# Reading an Antibody Interface: A Winged Helix-Turn-Helix Target from Francisella

The target is a winged helix-turn-helix domain-containing protein from Francisella; the sequence shown may be only one domain of it. The binder is an antibody Fv, a heavy-chain and a light-chain variable domain.

Target: MKVSKECKNQKVFEHLNSGMTLTPAEAYREYGTMRLGAIVYDLKQKGYRIENTNPRGKYAVYKMVKFTK

Starting design: VH: EVQLVQSGAEVKKPGESLRISCKGSGYSSTGSVISWVRQMPGKGLEWMGRILLRTSRTNYSPSFQGHVTLSADKSISTAYLQWSSLKASDTAIYYCARSGINVPGAFDSWGQGTLVTVSS VL: DIQMTQSPSSLSASVGDRVTITCRASQSIISMLNWYQQKPGKAPKLLIYAATKLQSGVPSRFSGRLSGTDFTLTISSLQPEDFATYYCQQDWSDSITFGQGTKVEIK

In silico complex, binder last:
């Protein structure tokens, strides 16, 4: 079946939810999306905490952080 | 309840290949990540890498990249650790460990360990 | 890689003693640190996650604290069954690392 924007977004979510980090290049290479920053923004709006572990670098390295409470 | 059962002890010679397994049950919580941890005789714990069972996405420790291969068969909830060519220094106990969705990276379930002995 | 330095490497204590084990991260890992207990011949067991949170089924005499990059595991009143090796482990980076371990022996 065709790969939808929702399907790509779900794969990015599953990746981040697993605790593995994700870069824009990896998201493009593995999931075919150039929109990682937008996906991360949307997830943050839904209440997920996602940190950039490379804040001074040339590209973001996103990690979902799960502190309870 | 999550349980992890590993394949049995192995005695091998240098240069031989080997694949050991870690079969899980209680995977109703999707998104499980299986890590492999080495413990050499009398030594501490060393993280080797991890695999996301749903996608087979892997992440290796730099110390083990290229020496071992992680794989999975999600249809039977099984993760694998594989060597193409064993060395005597691979003699160790190998644990698989699971991290759940709520605290990824914390190993809340462990297999019983697989002793791999590599000697001539 | 993030280096986790545990101290001491070993210690001896009497039943009832307060025991403190420290772990220092080579860089900030916020609270992404876990503690494990391993008894001889057994798999490790998770005690503390997220630096301070007690895992289900773990006795309340175990506690975790952090200050900056310094992390401590405390056993408030050492019991005979607490004879084991203890490991810290960070999960901030994709290259997960363990401390070298601290062996706790009963005098």
């Amino acid at each position: 079946m065709k790969v939808s924007k929702e399907c790509k977004n779900q794969k990015v979510f599953e990746h981040l939810n697993s605790g593995m980090t994700l870069t824009p290049a990896e998201a493009y290479r593995e999931y075919g999306t150039m929109r990682l920053g937008a996906i991360v923004y949307d997830l943050k709006q839904k209440g997920y905490r996602i940190e950039n572990t490379n804040p001074r670098g040339k590209y973001a390295v996103y990690k979902m952080v799960k502190f309870t409470k | 309840e999550v349980q992890l059962v590993q394949s049995g002890a192995e005695v091998k010679k240098p240069g031989e290949s080997l694949r050991i397994s870690c079969k899980g049950s209680g995977y109703s919580s999707t998104g499980s990540v299986i890590s492999w941890v080495r413990q050499m005789p009398g030594k501490g714990l060393e993280w080797m890498g991890r695999i996301l069972l749903r996608t087979s996405r892997t992440n290796y420790s730099p110390s083990f990249q290229g020496h071992v291969t992680l794989s999975a068969d999600k249809s039977i909830s099984t993760a694998y650790l594989q060597w193409s060519s064993l060395k005597a220094s691979d003699t160790a106990i190998y644990y698989c460990a699971r991290s759940g969705i709520n605290v990824p990276g914390a190993f809340d379930s462990w297999g019983q360990g697989t002793l791999v002995t590599v000697s001539s | 890689d993030i280096q986790m330095t545990q101290s001491p490497s070993s210690l001896s204590a009497s039943v009832g003693d307060r025991v403190t084990i420290t772990c220092r991260a080579s860089q900030s890992i916020i609270s992404m640190l876990n503690w494990y207990q391993q008894k001889p011949g057994k798999a490790p067991k998770l005690l503390i996650y997220a630096a301070t949170k007690l895992q289900s089924g773990v006795p309340s005499r175990f506690s975790g604290r952090l200050s900056g990059t310094d992390f401590t595991l405390t056993i408030s009143s050492l019991q005979p069954e607490d004879f084991a090796t203890y490991y810290c482990q960070q999960d901030w980076s994709d290259s997960i690392t363990f401390g070298q371990g601290t062996k706790v022996e009963i005098k």

Numbering runs sequentially along each chain as shown. The structures and binding effects described here are all computed; none has been measured.

The site combines helical residues (Lys11, Glu14, His15, Asn17, Ser18, Glu26, Glu30, Tyr31), strand residue Lys63, and loop residues Gly19, Met20, Thr21, Thr53, Val65, Lys66, Phe67, Thr68 and Lys69. It therefore offers acidic, basic and greasy patches close together. In the starting model, heavy-chain Arg54 and Arg57 pair with target Glu14 and Glu30, heavy-chain Leu52 lies against Ser18 and Met20, and light-chain Trp92 covers Thr53 and Lys63.

Each step tests edits on the parent sequence, the best design so far. Try to answer each question before reading on.

## Step 1: Heavy-chain R50G / light-chain D94S

What happens when CDR-H2 loses an Arg beside target Met20 and CDR-L3 swaps Asp for Ser beside target Thr21?

Prediction: binding is essentially unchanged, and the parent sequence stays. Arg50 lies against Met20, while Gly50 only grazes it. Asp94 hydrogen-bonds to Thr21, side chain and backbone; Ser94 keeps the packing but loses those bonds. New contacts may compensate: light-chain Ser31 bonds to the backbone of Phe67, and light-chain Met32 reaches Lys63.

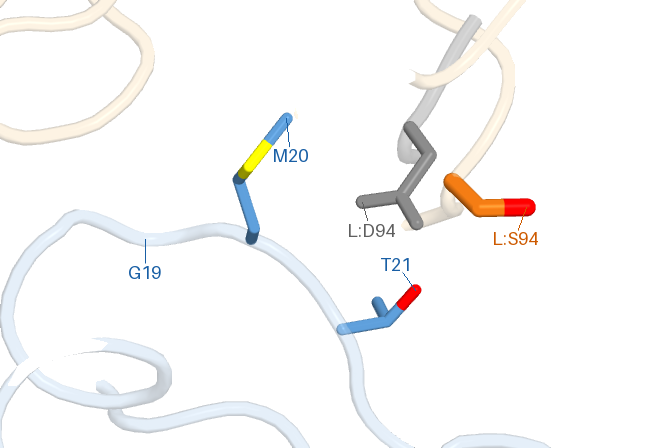
Close-up of light-chain D94S, with the old side chain in gray, the new one in orange and target residues Gly19, Met20 and Thr21 in blue. These views use one predicted model apiece and draw its polar contacts as dashes; the text follows the consensus of the predictions, so the two can differ.

## Step 2: Light-chain Y49V / light-chain D91R

How does the design respond when framework Tyr49 becomes Val and CDR-L3 Asp91, next to target Lys63, becomes Arg?

Prediction: the pair comes out far behind, so neither edit is kept. In the parent sequence, Tyr49 has no lasting target contact, while the backbone of Asp91 hydrogen-bonds to Lys63. The variant's placement is too uncertain to read new contacts. One likely factor is charge, since Arg91 would put a positive group near the positive Lys63.

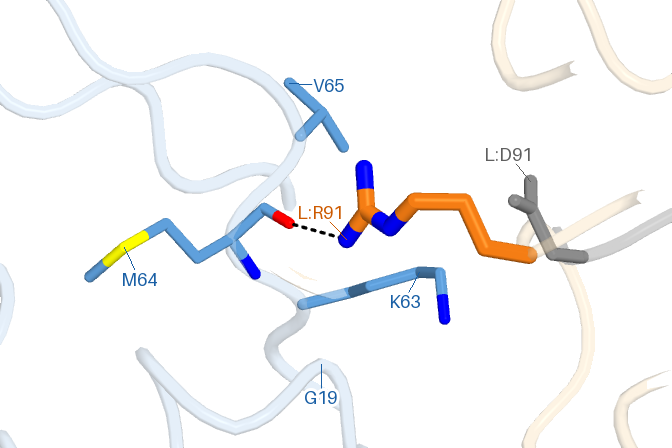
Close-up of light-chain D91R with target residues Gly19, Lys63, Met64 and Val65.

## Step 3: Heavy-chain P104S / light-chain W92Q

Can CDR-H3 trade Pro104 for Ser while CDR-L3 trades Trp92 for Gln?

Prediction: a large loss; the parent sequence stands. Pro104 rests on target Ser18, Gly19 and Lys66. Trp92 covers Thr53 and Lys63, and its backbone also hydrogen-bonds to Lys63. No reliable pose shows what replaces these contacts. Both edits shrink a nonpolar surface, and Gln lacks the broad aromatic face of Trp, which may explain the loss. The pair does not reveal which edit matters more.

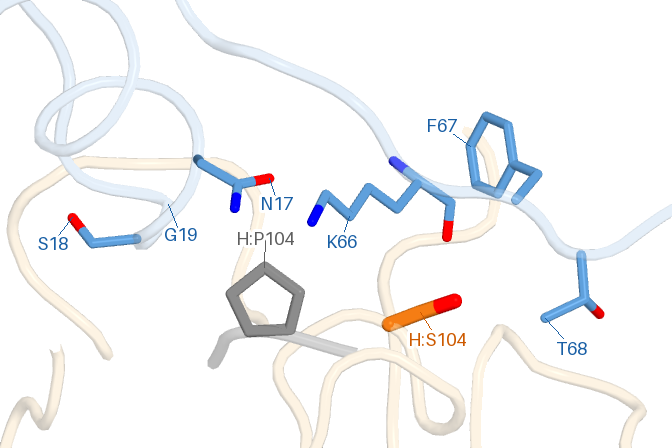
Close-up of heavy-chain P104S, laid onto the earlier design's pose, with target residues Asn17, Ser18, Gly19, Lys66, Phe67 and Thr68.

## Step 4: Heavy-chain R50V / heavy-chain R57K

Two CDR-H2 arginines change here, one to Val and the other to Lys. Is keeping a positive charge at position 57 enough?

Prediction: this double edit is predicted to weaken binding greatly, and it is dropped. Arg50 packs against target Met20; Arg57 packs against His15 and forms a salt bridge with Glu30. The model cannot place the variant with confidence, so the contacts leave the loss unexplained. Lys57 keeps the charge, yet that does not rescue the pair.

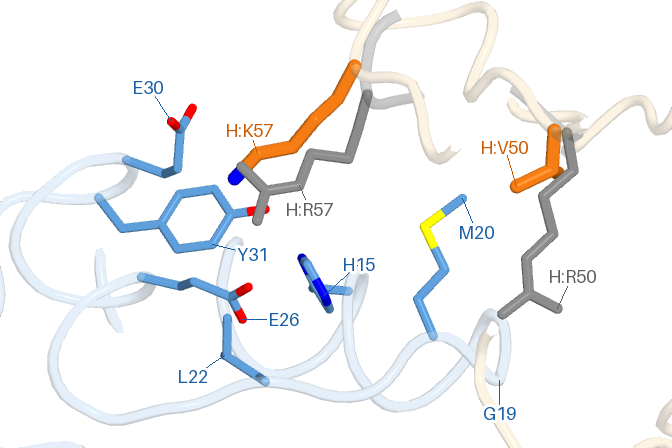
Close-up of heavy-chain R57K and R50V, laid onto the earlier design's pose, with target residues His15, Gly19, Met20, Leu22, Glu26, Glu30 and Tyr31.

## Step 5: Heavy-chain L52Q / light-chain I30M

What if CDR-H2 Leu52 becomes polar Gln, while CDR-L1 Ile30 becomes Met, another greasy residue?

Prediction: binding falls far below that of the parent sequence, which is retained. Leu52 packs on target Ser18 and Met20, and Ile30 on Val65 and Phe67. The variant's own contacts cannot be read dependably. Gln52 would set a polar group against greasy Met20, a plausible cost, though I30M may also contribute.

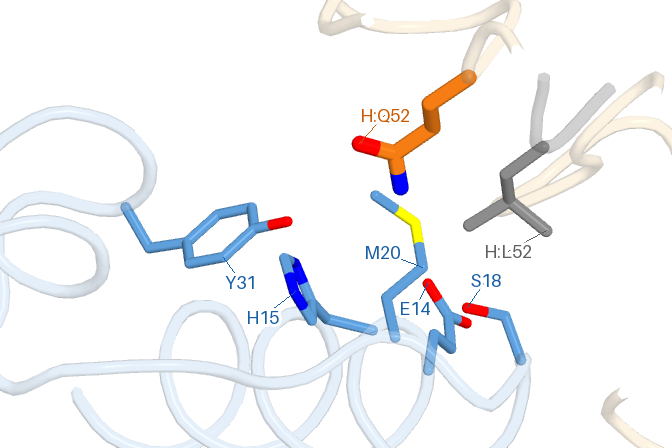
Close-up of heavy-chain L52Q with target residues Glu14, His15, Ser18, Met20 and Tyr31.

## Step 6: Heavy-chain R57L / light-chain K53R

Position 57 now loses its charge altogether, while CDR-L2 Lys53 becomes Arg. Does the design suffer?

Prediction: no real difference, so the parent sequence carries on. Arg57 has its salt bridge to target Glu30 and packs on His15. Leu57 gives up the salt bridge but packs on His15, Met20 and Glu30. In the light chain, Lys53 only brushes Thr68, whereas Arg53 settles on Phe67. Added packing may offset the lost charge pairing.

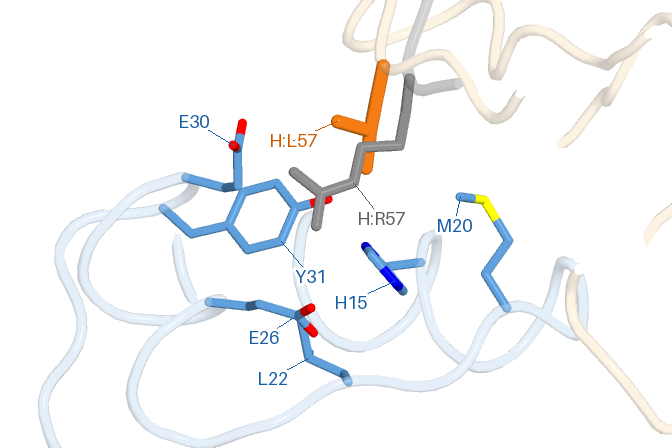
Close-up of heavy-chain R57L with target residues His15, Met20, Leu22, Glu26, Glu30 and Tyr31.

## Step 7: Heavy-chain T30H / heavy-chain R54S

Can a His in CDR-H1 make up for a CDR-H2 Arg that pairs with target Glu14?

Prediction: the double edit comes out ahead, and both changes enter the parent sequence. Thr30 has no steady contact, but His30 hydrogen-bonds to Glu14. Arg54 loses its salt bridge there, leaving Ser54 with only a light touch. Nearby, heavy-chain Arg57 adds packing on Met20. Polar His30 probably takes over as a partner for acidic Glu14, though the edits are not tested apart.

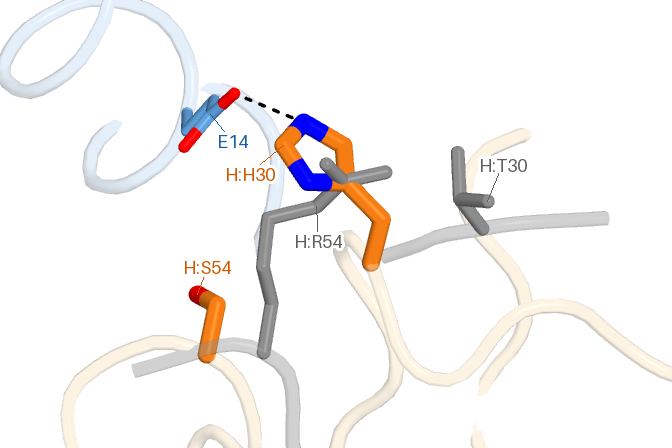
Close-up of heavy-chain R54S and T30H with target residue Glu14.

## Step 8: Light-chain I30Y / light-chain M32N

What follows when two greasy CDR-L1 residues near target Val65 become Tyr and Asn?

Prediction: a gain, and the parent sequence now carries both edits. Their own contacts do not explain it. Ile30 packs on Val65, while Tyr30 holds no steady contact; Met32 touches Lys63 and Val65 lightly, and Asn32 only Lys63. The backbone bond from light-chain Asp91 to Lys63 also disappears. The additions lie in the heavy chain, where Leu52 reaches His15 and Thr55 reaches Tyr31.

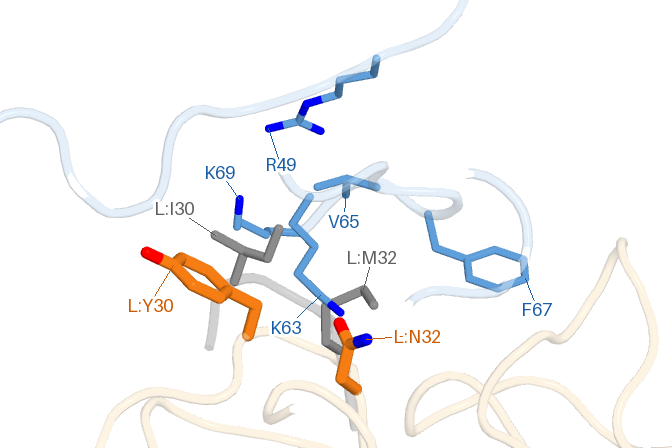
Close-up of light-chain I30Y and M32N with target residues Arg49, Lys63, Val65, Phe67 and Lys69.

## Step 9: Heavy-chain N102D / light-chain S31M

CDR-H3 gains an acid near target Lys66 and Phe67, and CDR-L1 replaces small Ser31 with Met. Which way does binding move?

Prediction: it is predicted to strengthen, and both edits are carried forward. Ser31 just brushes Phe67 and Thr68, whereas Met31 packs on Thr68 and Lys69. Asn102 grazes Lys66 and Phe67; Asp102 grazes only Phe67. Heavy-chain Val33 shifts from Ser18 to Met20. Met's longer, greasier side chain plausibly helps, but N102D is not ruled out as a contributor.

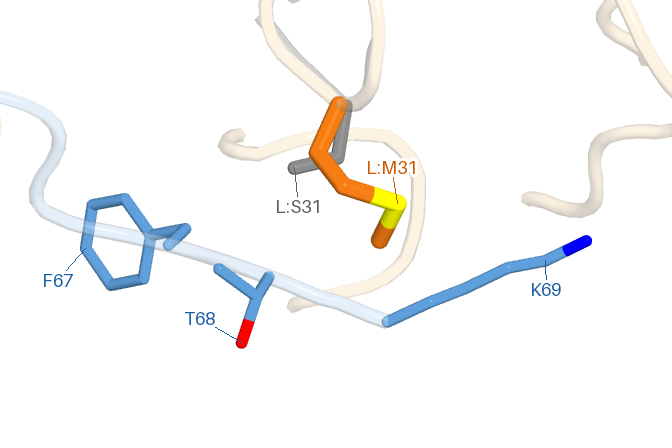
Close-up of light-chain S31M with target residues Phe67, Thr68 and Lys69.

## Step 10: Heavy-chain I101F / light-chain D94E

Does the interface accept a larger Phe in CDR-H3 together with a slightly longer acid in CDR-L3?

Prediction: the loss is large, and the parent sequence is unchanged. Glu94 keeps Asp94's bonds and packing at target Thr21 and adds Met20. At 101, Ile packs on Asn17 and its backbone bonds to Lys66; Phe packs on Phe13 and Asn17, with its backbone bond moved to Asn17. Heavy-chain Val33, Arg50 and Leu52 also change partners. Phe's extra bulk may force this rearrangement, though D94E is not cleared.

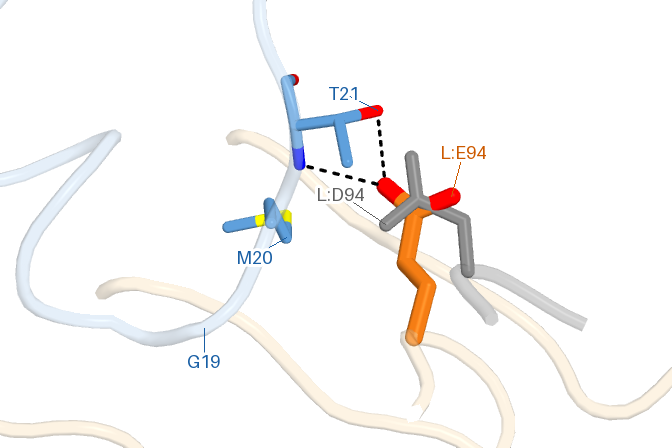
Close-up of light-chain D94E with target residues Gly19, Met20 and Thr21.

## Step 11: Heavy-chain R50Y / heavy-chain V103I

Would aromatic Tyr50 suit target Met20 better than Arg does, with CDR-H3 Val103 enlarged to Ile?

Prediction: the pair lands far behind the parent sequence and is not adopted. Arg50 packs on Met20, and Val103 on Phe67. What the new residues touch remains unclear, because the modelled pose is not dependable. Tyr is more rigid than Arg and may fit less easily here, but V103I could share the blame.

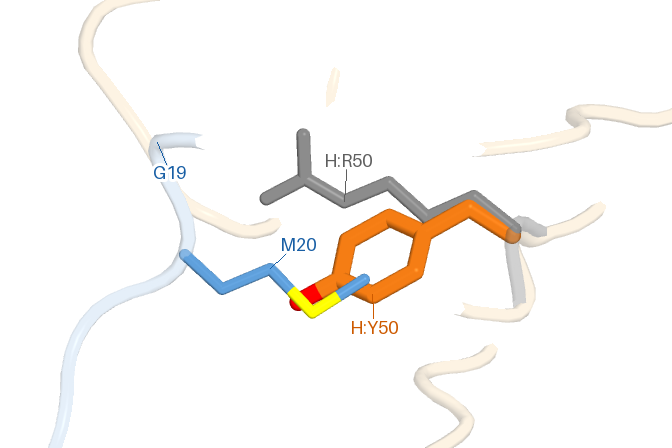
Close-up of heavy-chain R50Y, laid onto the earlier design's pose, with target residues Gly19 and Met20.

## Step 12: Heavy-chain I51L / heavy-chain P104N

What does a subtle CDR-H2 change do alongside a polar replacement for CDR-H3 Pro104?

Prediction: binding is predicted to weaken, so the parent sequence remains. Ile51 barely meets target Met20, and Leu51 has no lasting contact. Pro104 packs on Ser18 and Lys66; Asn104 keeps Lys66, loses Ser18 and gains Phe67. Packing also disappears between heavy-chain Val33 and Met20, Ile101 and Asn17, and Val103 and Phe67. Replacing nonpolar Pro with polar Asn may disturb this packing.

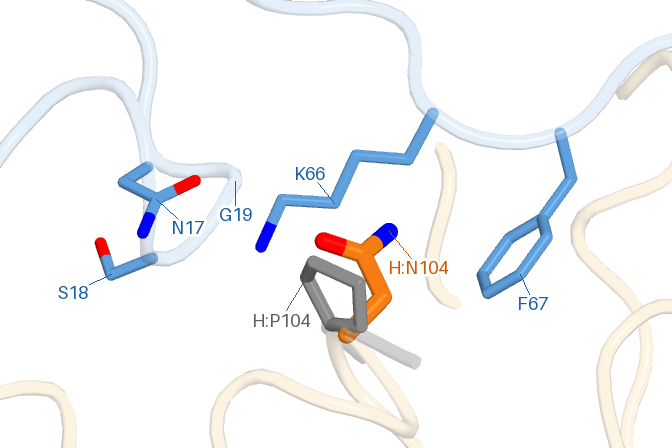
Close-up of heavy-chain P104N with target residues Asn17, Ser18, Gly19, Lys66 and Phe67.

## Step 13: Heavy-chain I51R / heavy-chain R57H

CDR-H2 gains an Arg at 51 and exchanges one for His at 57. Is the trade worthwhile?

Prediction: yes, the variant moves ahead and becomes the parent sequence. Residue 51 only skims target Met20 before and after. Arg57 packs on His15 and Met20 and forms salt bridges with Glu26 and Glu30, but it also sits near the like-charged Arg29. His57 packs on His15, Met20 and Glu30 and hydrogen-bonds to Glu30. Less repulsion from Arg29 may help, although I51R came along too.

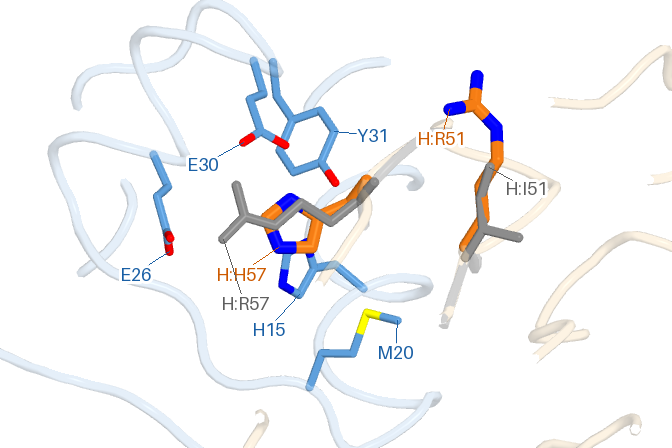
Close-up of heavy-chain R57H and I51R with target residues His15, Met20, Glu26, Glu30 and Tyr31.

## Step 14: Heavy-chain T55S / heavy-chain H57R

What if position 57 returns to Arg while neighboring Thr55 is trimmed to Ser?

Prediction: the edits are predicted to weaken binding, and neither is kept. Ser55 retains the hydrogen bond and packing at target Tyr31 but loses Lys11. Arg57 regains a salt bridge with Glu26 while giving up His57's contacts with Glu30. Heavy-chain Ser56 now bonds to Glu30, and Leu52 leaves Ser18. Ser lacks Thr's methyl group, which may account for some lost packing; the share due to Arg57 is unresolved.

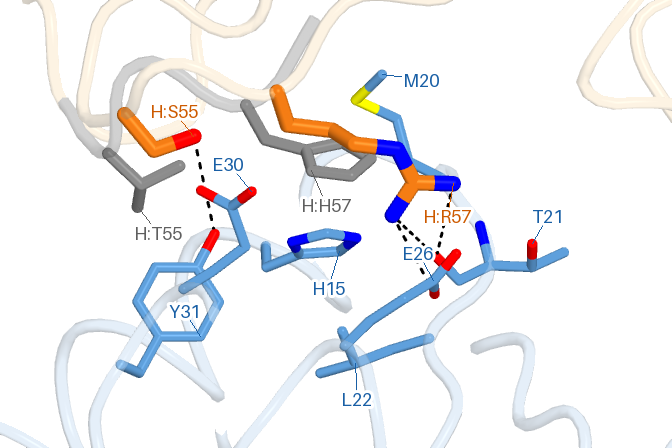
Close-up of heavy-chain H57R and T55S with target residues His15, Met20, Thr21, Leu22, Glu26, Glu30 and Tyr31.

## Step 15: Heavy-chain T55I / light-chain D91L

Can greasier residues do better at heavy-chain 55, beside target Tyr31, and light-chain 91, beside target Lys63?

Prediction: a large loss, leaving the parent sequence as it was. Ile55 packs on Lys11, His15 and Tyr31 but loses Thr55's hydrogen bond to Tyr31. Leu91 touches Lys63 as faintly as Asp91 does. Heavy-chain Val103 regains Phe67, while Leu52 loses His15. Ile's side chain cannot hydrogen-bond, a likely cost, but D91L removes a negative charge near Lys63 and may matter as well.

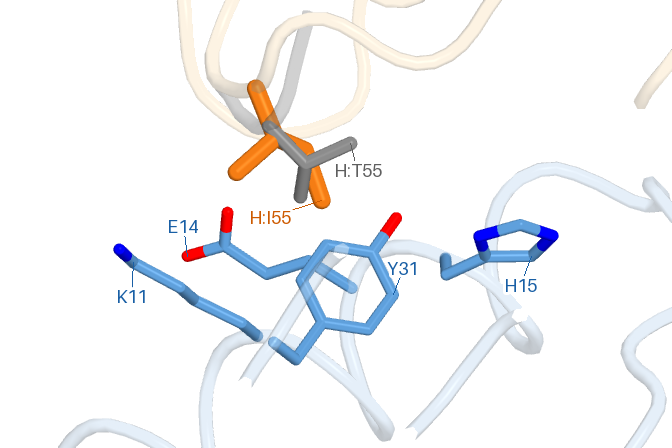
Close-up of heavy-chain T55I with target residues Lys11, Glu14, His15 and Tyr31.

## The best design

The best sequence is the one adopted at step 13. It combines heavy-chain T30H / I51R / R54S / R57H / N102D with light-chain I30Y / S31M / M32N, and its predicted gain over the starting design is large.

Final design: VH: EVQLVQSGAEVKKPGESLRISCKGSGYSSHGSVISWVRQMPGKGLEWMGRRLLSTSHTNYSPSFQGHVTLSADKSISTAYLQWSSLKASDTAIYYCARSGIDVPGAFDSWGQGTLVTVSS VL: DIQMTQSPSSLSASVGDRVTITCRASQSIYMNLNWYQQKPGKAPKLLIYAATKLQSGVPSRFSGRLSGTDFTLTISSLQPEDFATYYCQQDWSDSITFGQGTKVEIK

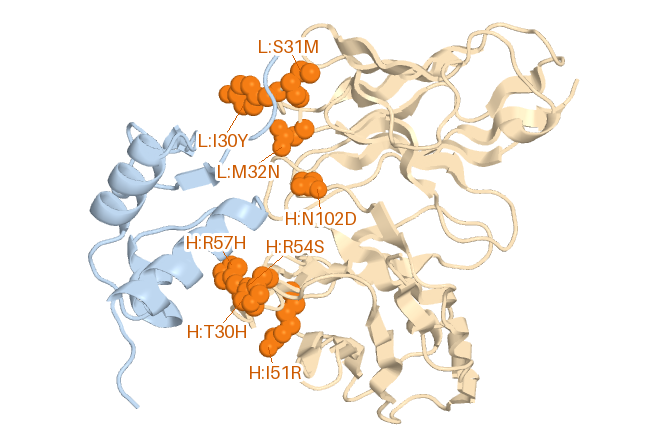
The whole final complex, with the target in pale blue, the binder in pale orange and the side chains that differ from the start as orange spheres.

## What this target wants from a binder

The predictions favor a heavy chain that serves both the acidic helices and greasy Met20. Polar His30 and Ser54 meet Glu14 in the final model. At 57, His does best, Leu roughly matches Arg, and Lys appears only in a losing pair. Thr55 suits Tyr31 and Lys11 by combining a hydrogen bond with packing; the pairs carrying Ser or Ile there both lose.

Around Met20, the predictions favor keeping Val33, Arg50 and Leu52. Gly50 is tolerated in one pair, while Val50 and Tyr50 sit in pairs that lose heavily. In CDR-H3, Ile101 and Pro104 look worth keeping, since every pair that alters them loses.

On the light chain, the favored features are a broad aromatic at 92 over Thr53 and Lys63, an acid at 91 near Lys63, and a long, greasy Met31 against Thr68 and Lys69. Asp94 bonds to Thr21, yet Ser there costs nothing visible in its pair. Tyr49, Ala50 and Lys53 pack on Phe67 in the final model.

The predictions advise against positive charge beside Lys63, polar Gln against Met20, and extra bulk at heavy-chain 101. Because the edits were tested in pairs, each of these lessons is a lead to test singly.